# Fitting a minibinder to a PTS sugar transporter subunit

This site poses a problem of mixed chemistry: a binder has to cover exposed hydrophobic side chains while accommodating acidic and basic ones beside them. The target was subunit IIA of a Fusobacterium PTS sugar transporter, and the binder was a helical protein of 63 residues. All structures and changes in binding described here were computed, not measured.

Target sequence: MFEKKYIFRLNEKLTRDEVLETVGNKFYHDGIVTTGFVKAIQQREKDFPTGMILEKGTNIAISHTDDKYVIKDRIAIIIADNPVIFKSIENGENDIKCNIFFVMALTKENKNEILSAMADLFENYEDILKKFPLMTDEEILDILL

Starting binder: MSERKERIYRERMKKYKEYYRKKVEDGDDEDASEADFVLDMYLLFLSLGREFDREEVLDFWRR

The predicted pose of the binder on its target:
Amino acid sequence: MFEKKYIFRLNEKLTRDEVLETVGNKFYHDGIVTTGFVKAIQQREKDFPTGMILEKGTNIAISHTDDKYVIKDRIAIIIADNPVIFKSIENGENDIKCNIFFVMALTKENKNEILSAMADLFENYEDILKKFPLMTDEEILDILL
Amino acid sequence: MSERKERIYRERMKKYKEYYRKKVEDGDDEDASEADFVLDMYLLFLSLGREFDREEVLDFWRR
Repeated sequence: MFEKKYIFRLNEKLTRDEVLETVGNKFYHDGIVTTGFVKAIQQREKDFPTGMILEKGTNIAISHTDDKYVIKDRIAIIIADNPVIFKSIENGENDIKCNIFFVMALTKENKNEILSAMADLFENYEDILKKFPLMTDEEILDILL
Repeated sequence: MSERKERIYRERMKKYKEYYRKKVEDGDDEDASEADFVLDMYLLFLSLGREFDREEVLDFWRR
């Protein structure tokens, strides 16, 4: 599900679609997704945005698309020095400035397990989640196991 | 939950259902689309601070 090579630490100012392309291209080259994934996830975020503000004030997004583009379950973690702008899941109009967000490649078989893991992280570990920019990749992975 | 947030929830839930039902009509797997709908509803509930009720979500999907 989570691997060190899918923790992206970005120090450039990048748009949402540029980050989704970077992550999606790595997923494609590593055999995680098929060739249509990048376009599909960019379009999905446009049509059904995932930006949100968690209960303790952490801005996140959780980009995902159709499982027909997915070969293996993987979640990329993006930690960006310059915030990436997502639109709000609630209405699609408000900007959510995200320094931490997730890009998910999900097969149909594991969605319940993935929902449980994400719920636990967002509901019970938000204080640790907001510290990800200050943590090592190994520390982050130790929390997610 | 406020009346405004409940209206947002209902409007968005309807849009997500329409999207996934169209994909099923176009040949996508219904079980996979249902799972995607449920995941998206969980994320919406999380954003709105609404308690996630799987039975309510599935009842709406199946109507």

## 1. Lys15 to Trp and Leu48 to Tyr

Binder Lys15, in helix 1, lay against target Phe48, and binder Leu48, in helix 2, against target Glu90. Under these swaps, predicted affinity fell sharply from that of the starting design. The mutant could not be placed reliably on the target. The larger rings may have crowded the interface, but neither can be blamed alone.

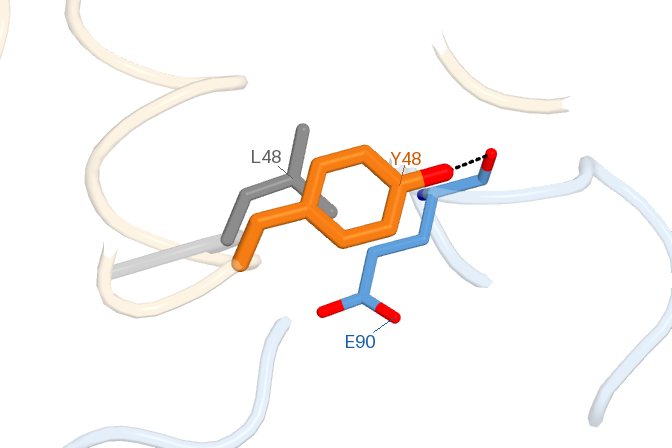
Leu48 to Tyr beside target Glu90, with the old side chain gray, the new one orange and target residues blue. The close-ups each come from a single predicted structure, whose polar contacts are dashed; the text counts only contacts that most of the models share.

## 2. Asp59 to Arg

Binder Asp59, in helix 3, had no consistent contact with the target. Predicted binding improved, and this mutant became the running best. Arg59 had no consistent contact either, so the interface did not explain the gain. The charge reversal may have acted at long range or on the binder's own fold.

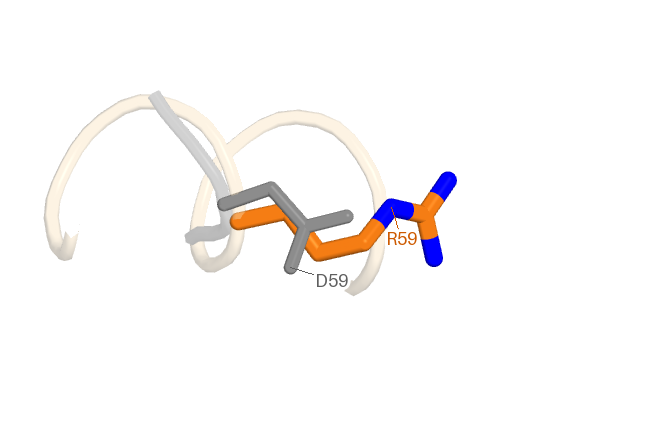
Asp59 to Arg, with no target residue near enough to draw.

## 3. Asp36 to Val

Binder Asp36, in helix 2, formed a salt bridge with target Lys111 but sat near the like charge of target Asp67. The Val mutant was expected to bind more weakly than the running best. Val36 still packed against Lys111, while binder Leu46 lost touch with target Phe122. The salt bridge was probably worth more than relief from the repulsion.

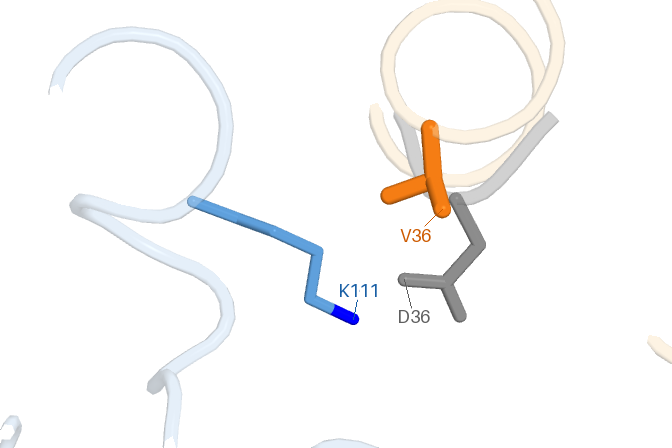
Asp36 to Val beside target Lys111.

## 4. Leu46 to Ser

Binder Leu46, in helix 2, rested on target Met52, Leu54 and Phe122. The takeaway was a large loss of predicted binding. Ser46 made no lasting contact, and hydrogen bonds from binder Tyr42 to target Glu123 and binder Ser47 to target Glu90 disappeared. Leucine apparently filled a hydrophobic patch and steadied its neighbours.

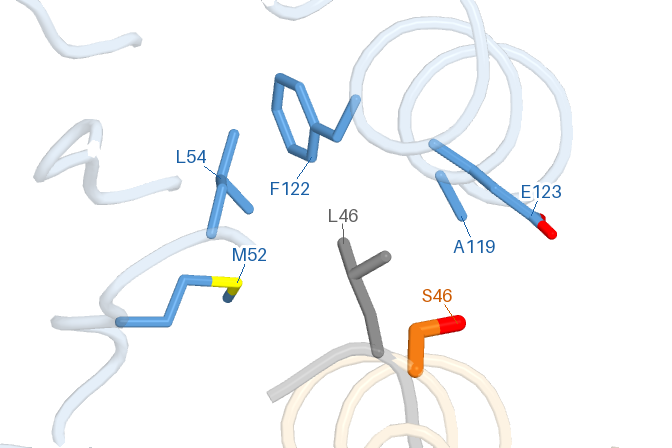
Leu46 to Ser near target Met52, Leu54 and Phe122.

## 5. Tyr20 to Leu

Binder Tyr20, in helix 1, hydrogen-bonded to target Arg44. With leucine there, modelled affinity went down. Leu20 had no stable contact, binder Asp40 lost its salt bridge to Arg44, and binder Arg12 shifted toward target Phe48 and Pro49. The tyrosine may have held the target's arginine in position for Asp40.

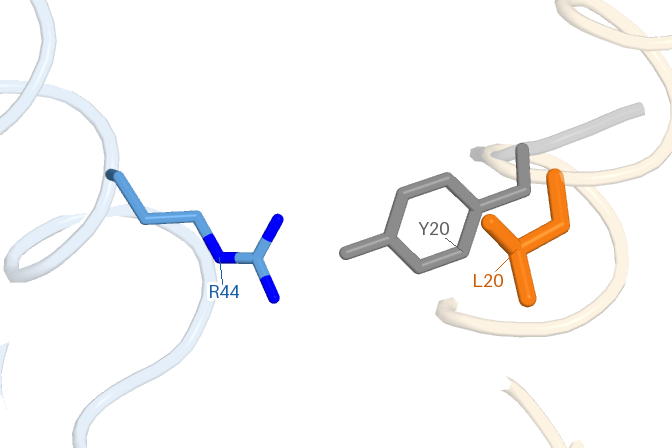
Tyr20 to Leu near target Arg44.

## 6. Asp29 to Thr

Binder Asp29, in the loop before helix 2, only grazed target Lys108. Predicted binding deteriorated greatly versus the running best. Thr29 made no regular contact, and binder Leu46 left target Phe122. These changes hardly explained so large a loss, though the aspartate's charge may have attracted the lysine or supported the loop.

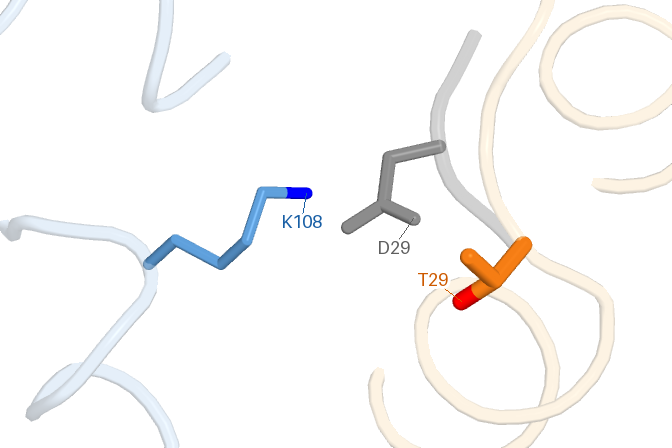
Asp29 to Thr near target Lys108.

## 7. Tyr42 to Gly

Binder Tyr42, in helix 2, covered target Leu115 and Ala119 and hydrogen-bonded to target Glu123. One would expect the Gly mutant to bind less tightly than the running best. Gly42 merely brushed Leu115. Losing the ring and hydroxyl was the likely cost, perhaps compounded by glycine's poor helix propensity.

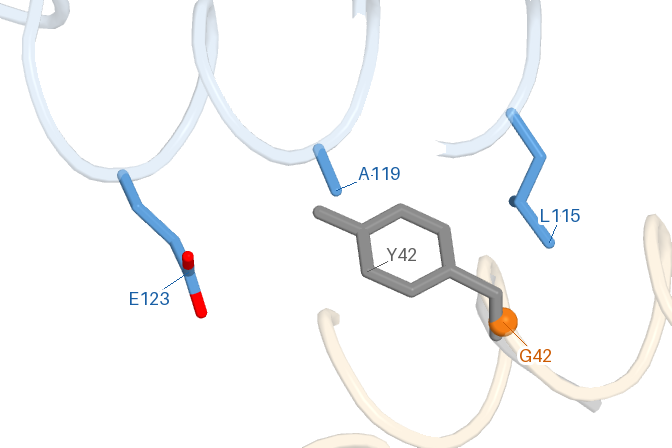
Tyr42 to Gly near target Leu115, Ala119 and Glu123.

## 8. Arg12 to Gln and Leu44 to Ile

Binder Arg12, in helix 1, hydrogen-bonded to the backbone of target Ile89 and leaned on target Glu90. Binder Leu44, in helix 2, scarcely reached Ile89. The computed verdict was stronger binding, and both swaps joined Arg59 in the running best. Gln12 kept the arginine's contacts without its charge, and Ile44 packed against Ile89. Closer packing may have helped, but neither swap was tested alone.

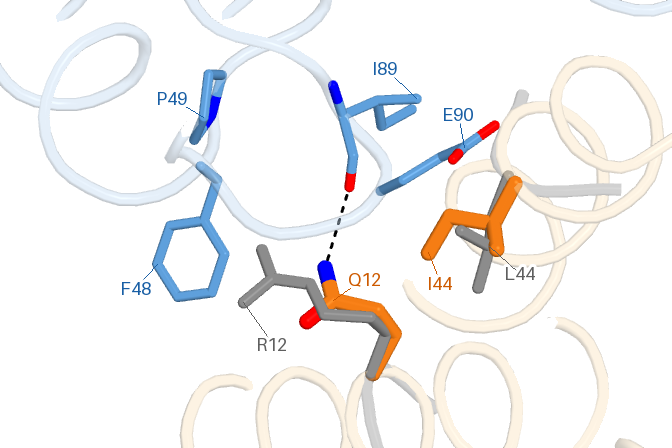
Arg12 to Gln and Leu44 to Ile around target Phe48, Pro49, Ile89 and Glu90.

## 9. Tyr19 to Ala

Binder Tyr19, in helix 1, packed against target Phe48. Under this swap, predicted affinity dropped steeply. Ala19 still touched Phe48, but a methyl group presumably buried much less of it than an aromatic ring had.

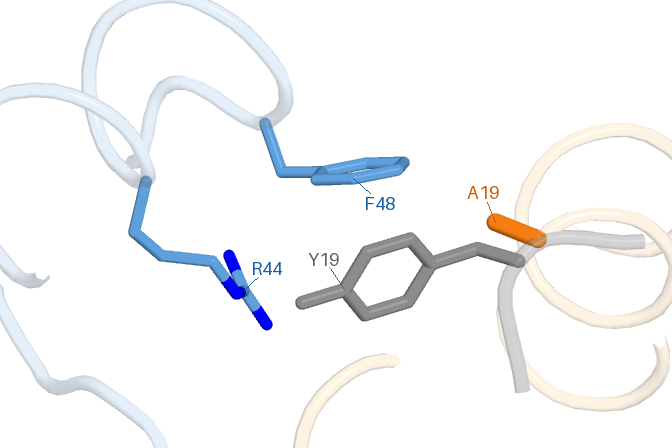
Tyr19 to Ala beside target Arg44 and Phe48.

## 10. Leu43 to Lys

Binder Leu43, midway along helix 2, sat on target Met52 and Ile62. Modelled binding was far poorer than for the running best, and no trustworthy bound arrangement emerged. Burying a charge against these hydrophobic side chains was probably too costly.

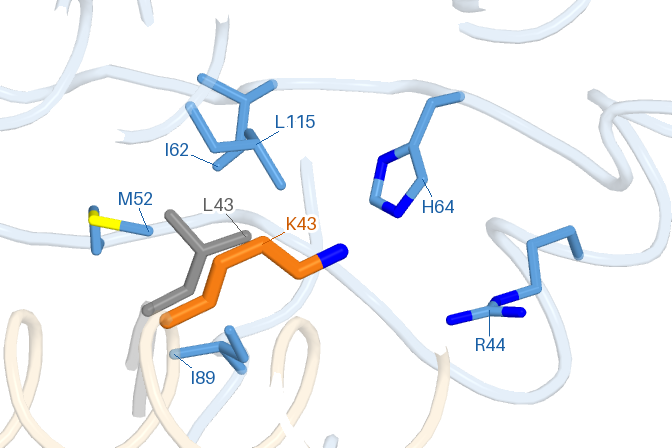
Leu43 to Lys among target Met52, Ile62, His64 and Leu115.

## 11. Tyr16 to Trp and Asp29 to Gln

Binder Tyr16, in helix 1, packed against target Phe48, and the binder's loop residue Asp29 lightly touched target Lys108. This mutant was expected to bind much more weakly. Trp16 reached target Arg44 as well as Phe48, and Gln29 hydrogen-bonded to Lys108, but binder Gln12 lost its bond to the backbone of target Ile89. The bulkier ring may have nudged helix 1, although mutant 6 suggested that losing Asp29 could suffice.

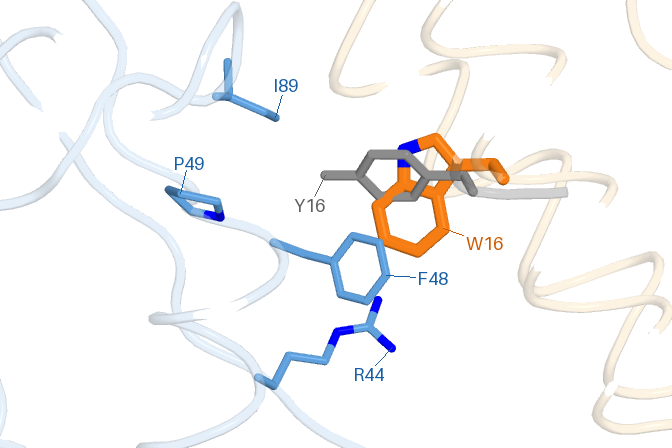
Tyr16 to Trp near target Arg44, Phe48, Pro49 and Ile89.

## 12. Ala32 to Ser

Binder Ala32, early in helix 2, packed against target Lys108. The upshot was that predicted binding held roughly steady, and the swap was not kept. Ser32 retained that packing and added hydrogen bonds to target Asp67 and Lys111. These may only have replaced bonds to water.

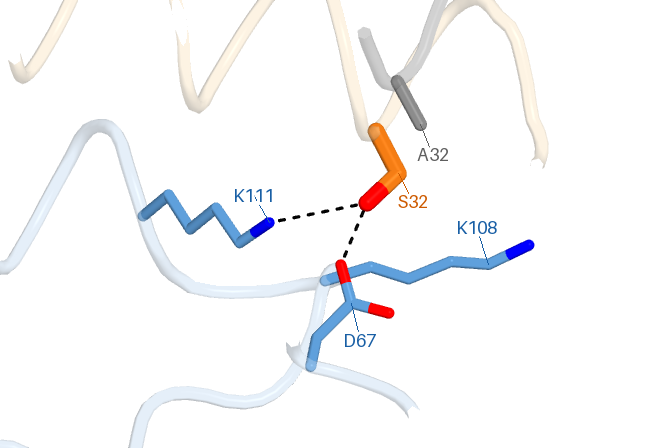
Ala32 to Ser beside target Asp67, Lys108 and Lys111.

## 13. Ser47 to Thr

Binder Ser47, late in helix 2, touched target Met52 and hydrogen-bonded to target Glu90. With threonine there, computed affinity went down markedly. Thr47 gave up both contacts and met target Ile89 instead. Binder Asp40 also lost its bond to target His64, and binder Leu46 its contact with target Phe122. The extra methyl probably displaced the helix from a tight spot.

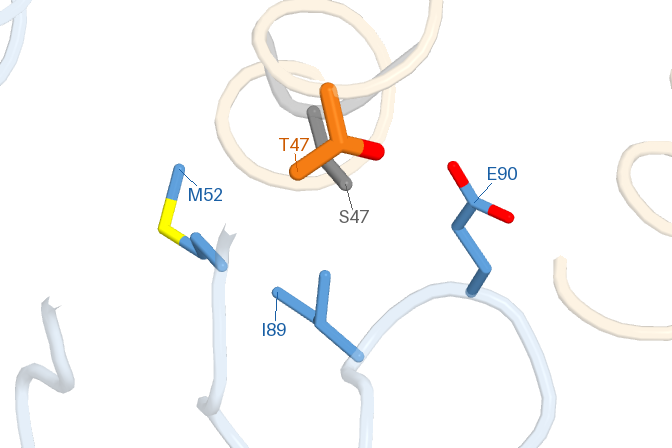
Ser47 to Thr among target Met52, Ile89 and Glu90.

## 14. Leu39 to Val

Binder Leu39, in helix 2, packed against target Asn112 and Leu115. Predicted binding weakened versus the running best. Val39 touched the same residues, so the contacts gave no clear explanation. A shorter side chain, less suited to a helix, may have fitted less snugly.

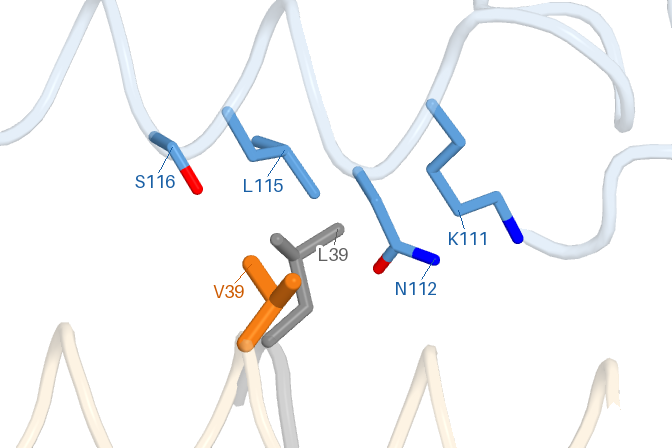
Leu39 to Val near target Asn112 and Leu115.

## 15. Asp29 to Leu and Leu39 to Asn

Binder Asp29 skimmed target Lys108 from the loop, while binder Leu39 lay on target Asn112 and Leu115. One would expect this mutant to bind far less tightly than the running best. Leu29 just reached target Asp66. Asn39 kept the packing and hydrogen-bonded to Asn112, but binder Asp40 lost its bond to target His64. Other swaps at each position had hurt on their own, so both may have contributed.

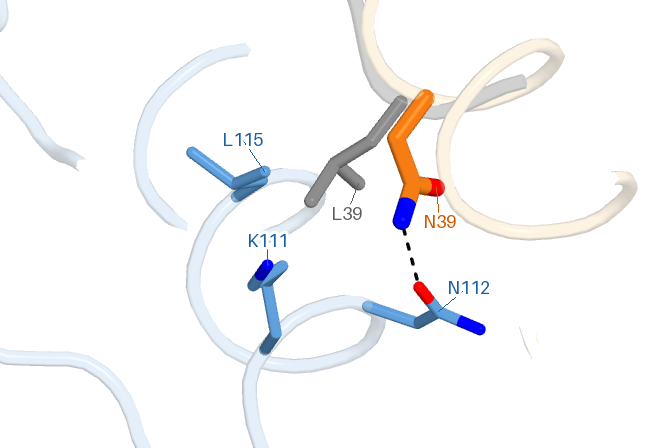
Leu39 to Asn beside target Lys111, Asn112 and Leu115.

## 16. Tyr19 to Ile and Tyr42 to Asn

Binder Tyr19 lay against target Phe48, and binder Tyr42 packed on target Ala119 and hydrogen-bonded to target Glu123. The result was a large predicted loss of binding. Ile19 still met Phe48, whereas Asn42 had no persistent contact. As in mutants 7 and 9, smaller side chains seemed poor substitutes for these rings, though their shares of the loss could not be separated.

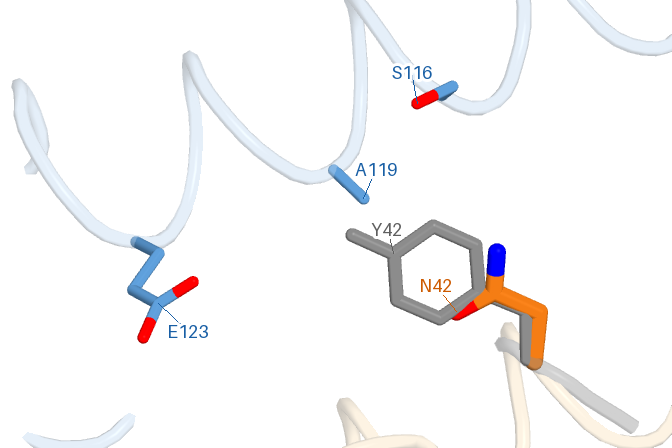
Tyr42 to Asn near target Ser116, Ala119 and Glu123.

## What this target wants

The best design was mutant 8, carrying Asp59 to Arg, Arg12 to Gln and Leu44 to Ile. It had a confidently modelled interface and was predicted to bind far better than the start.

Final binder: MSERKERIYREQMKKYKEYYRKKVEDGDDEDASEADFVLDMYLIFLSLGREFDREEVLRFWRR

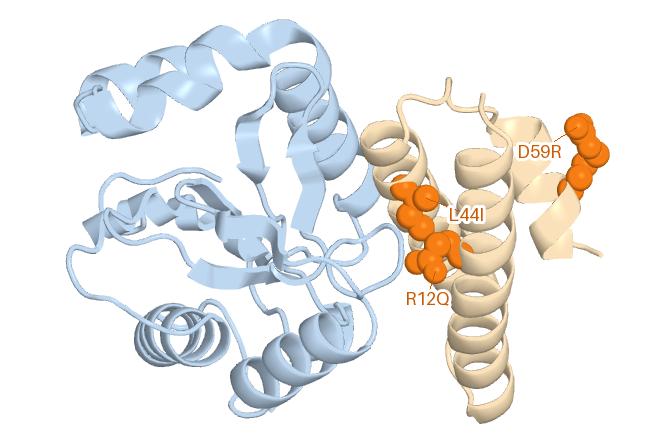
The final complex, with the target pale blue, the binder pale orange and side chains changed from the start as orange spheres.

The predictions favored a hydrophobic face on binder helix 2: Leu39 against target Leu115, Leu43 against target Met52 and Ile62, and Leu46 against target Met52 and Phe122. Beside it, they preferred a small Ser47 bonding to target Glu90. They also favored binder tyrosines, with Tyr19 covering target Phe48, Tyr20 bonding to target Arg44, and Tyr42 reaching target Glu123.

Among binder charges, they supported Asp36 opposite target Lys111 and, for less obvious reasons, Asp29 and Arg59. Binder Gln12 and Ile44, both meeting target Ile89, were favored as a pair.

They argued against shortening the binder's leucine anchors, making them polar, removing its interface rings or adding bulk at its position 47. Extra hydrogen bonds alone brought no predicted gain.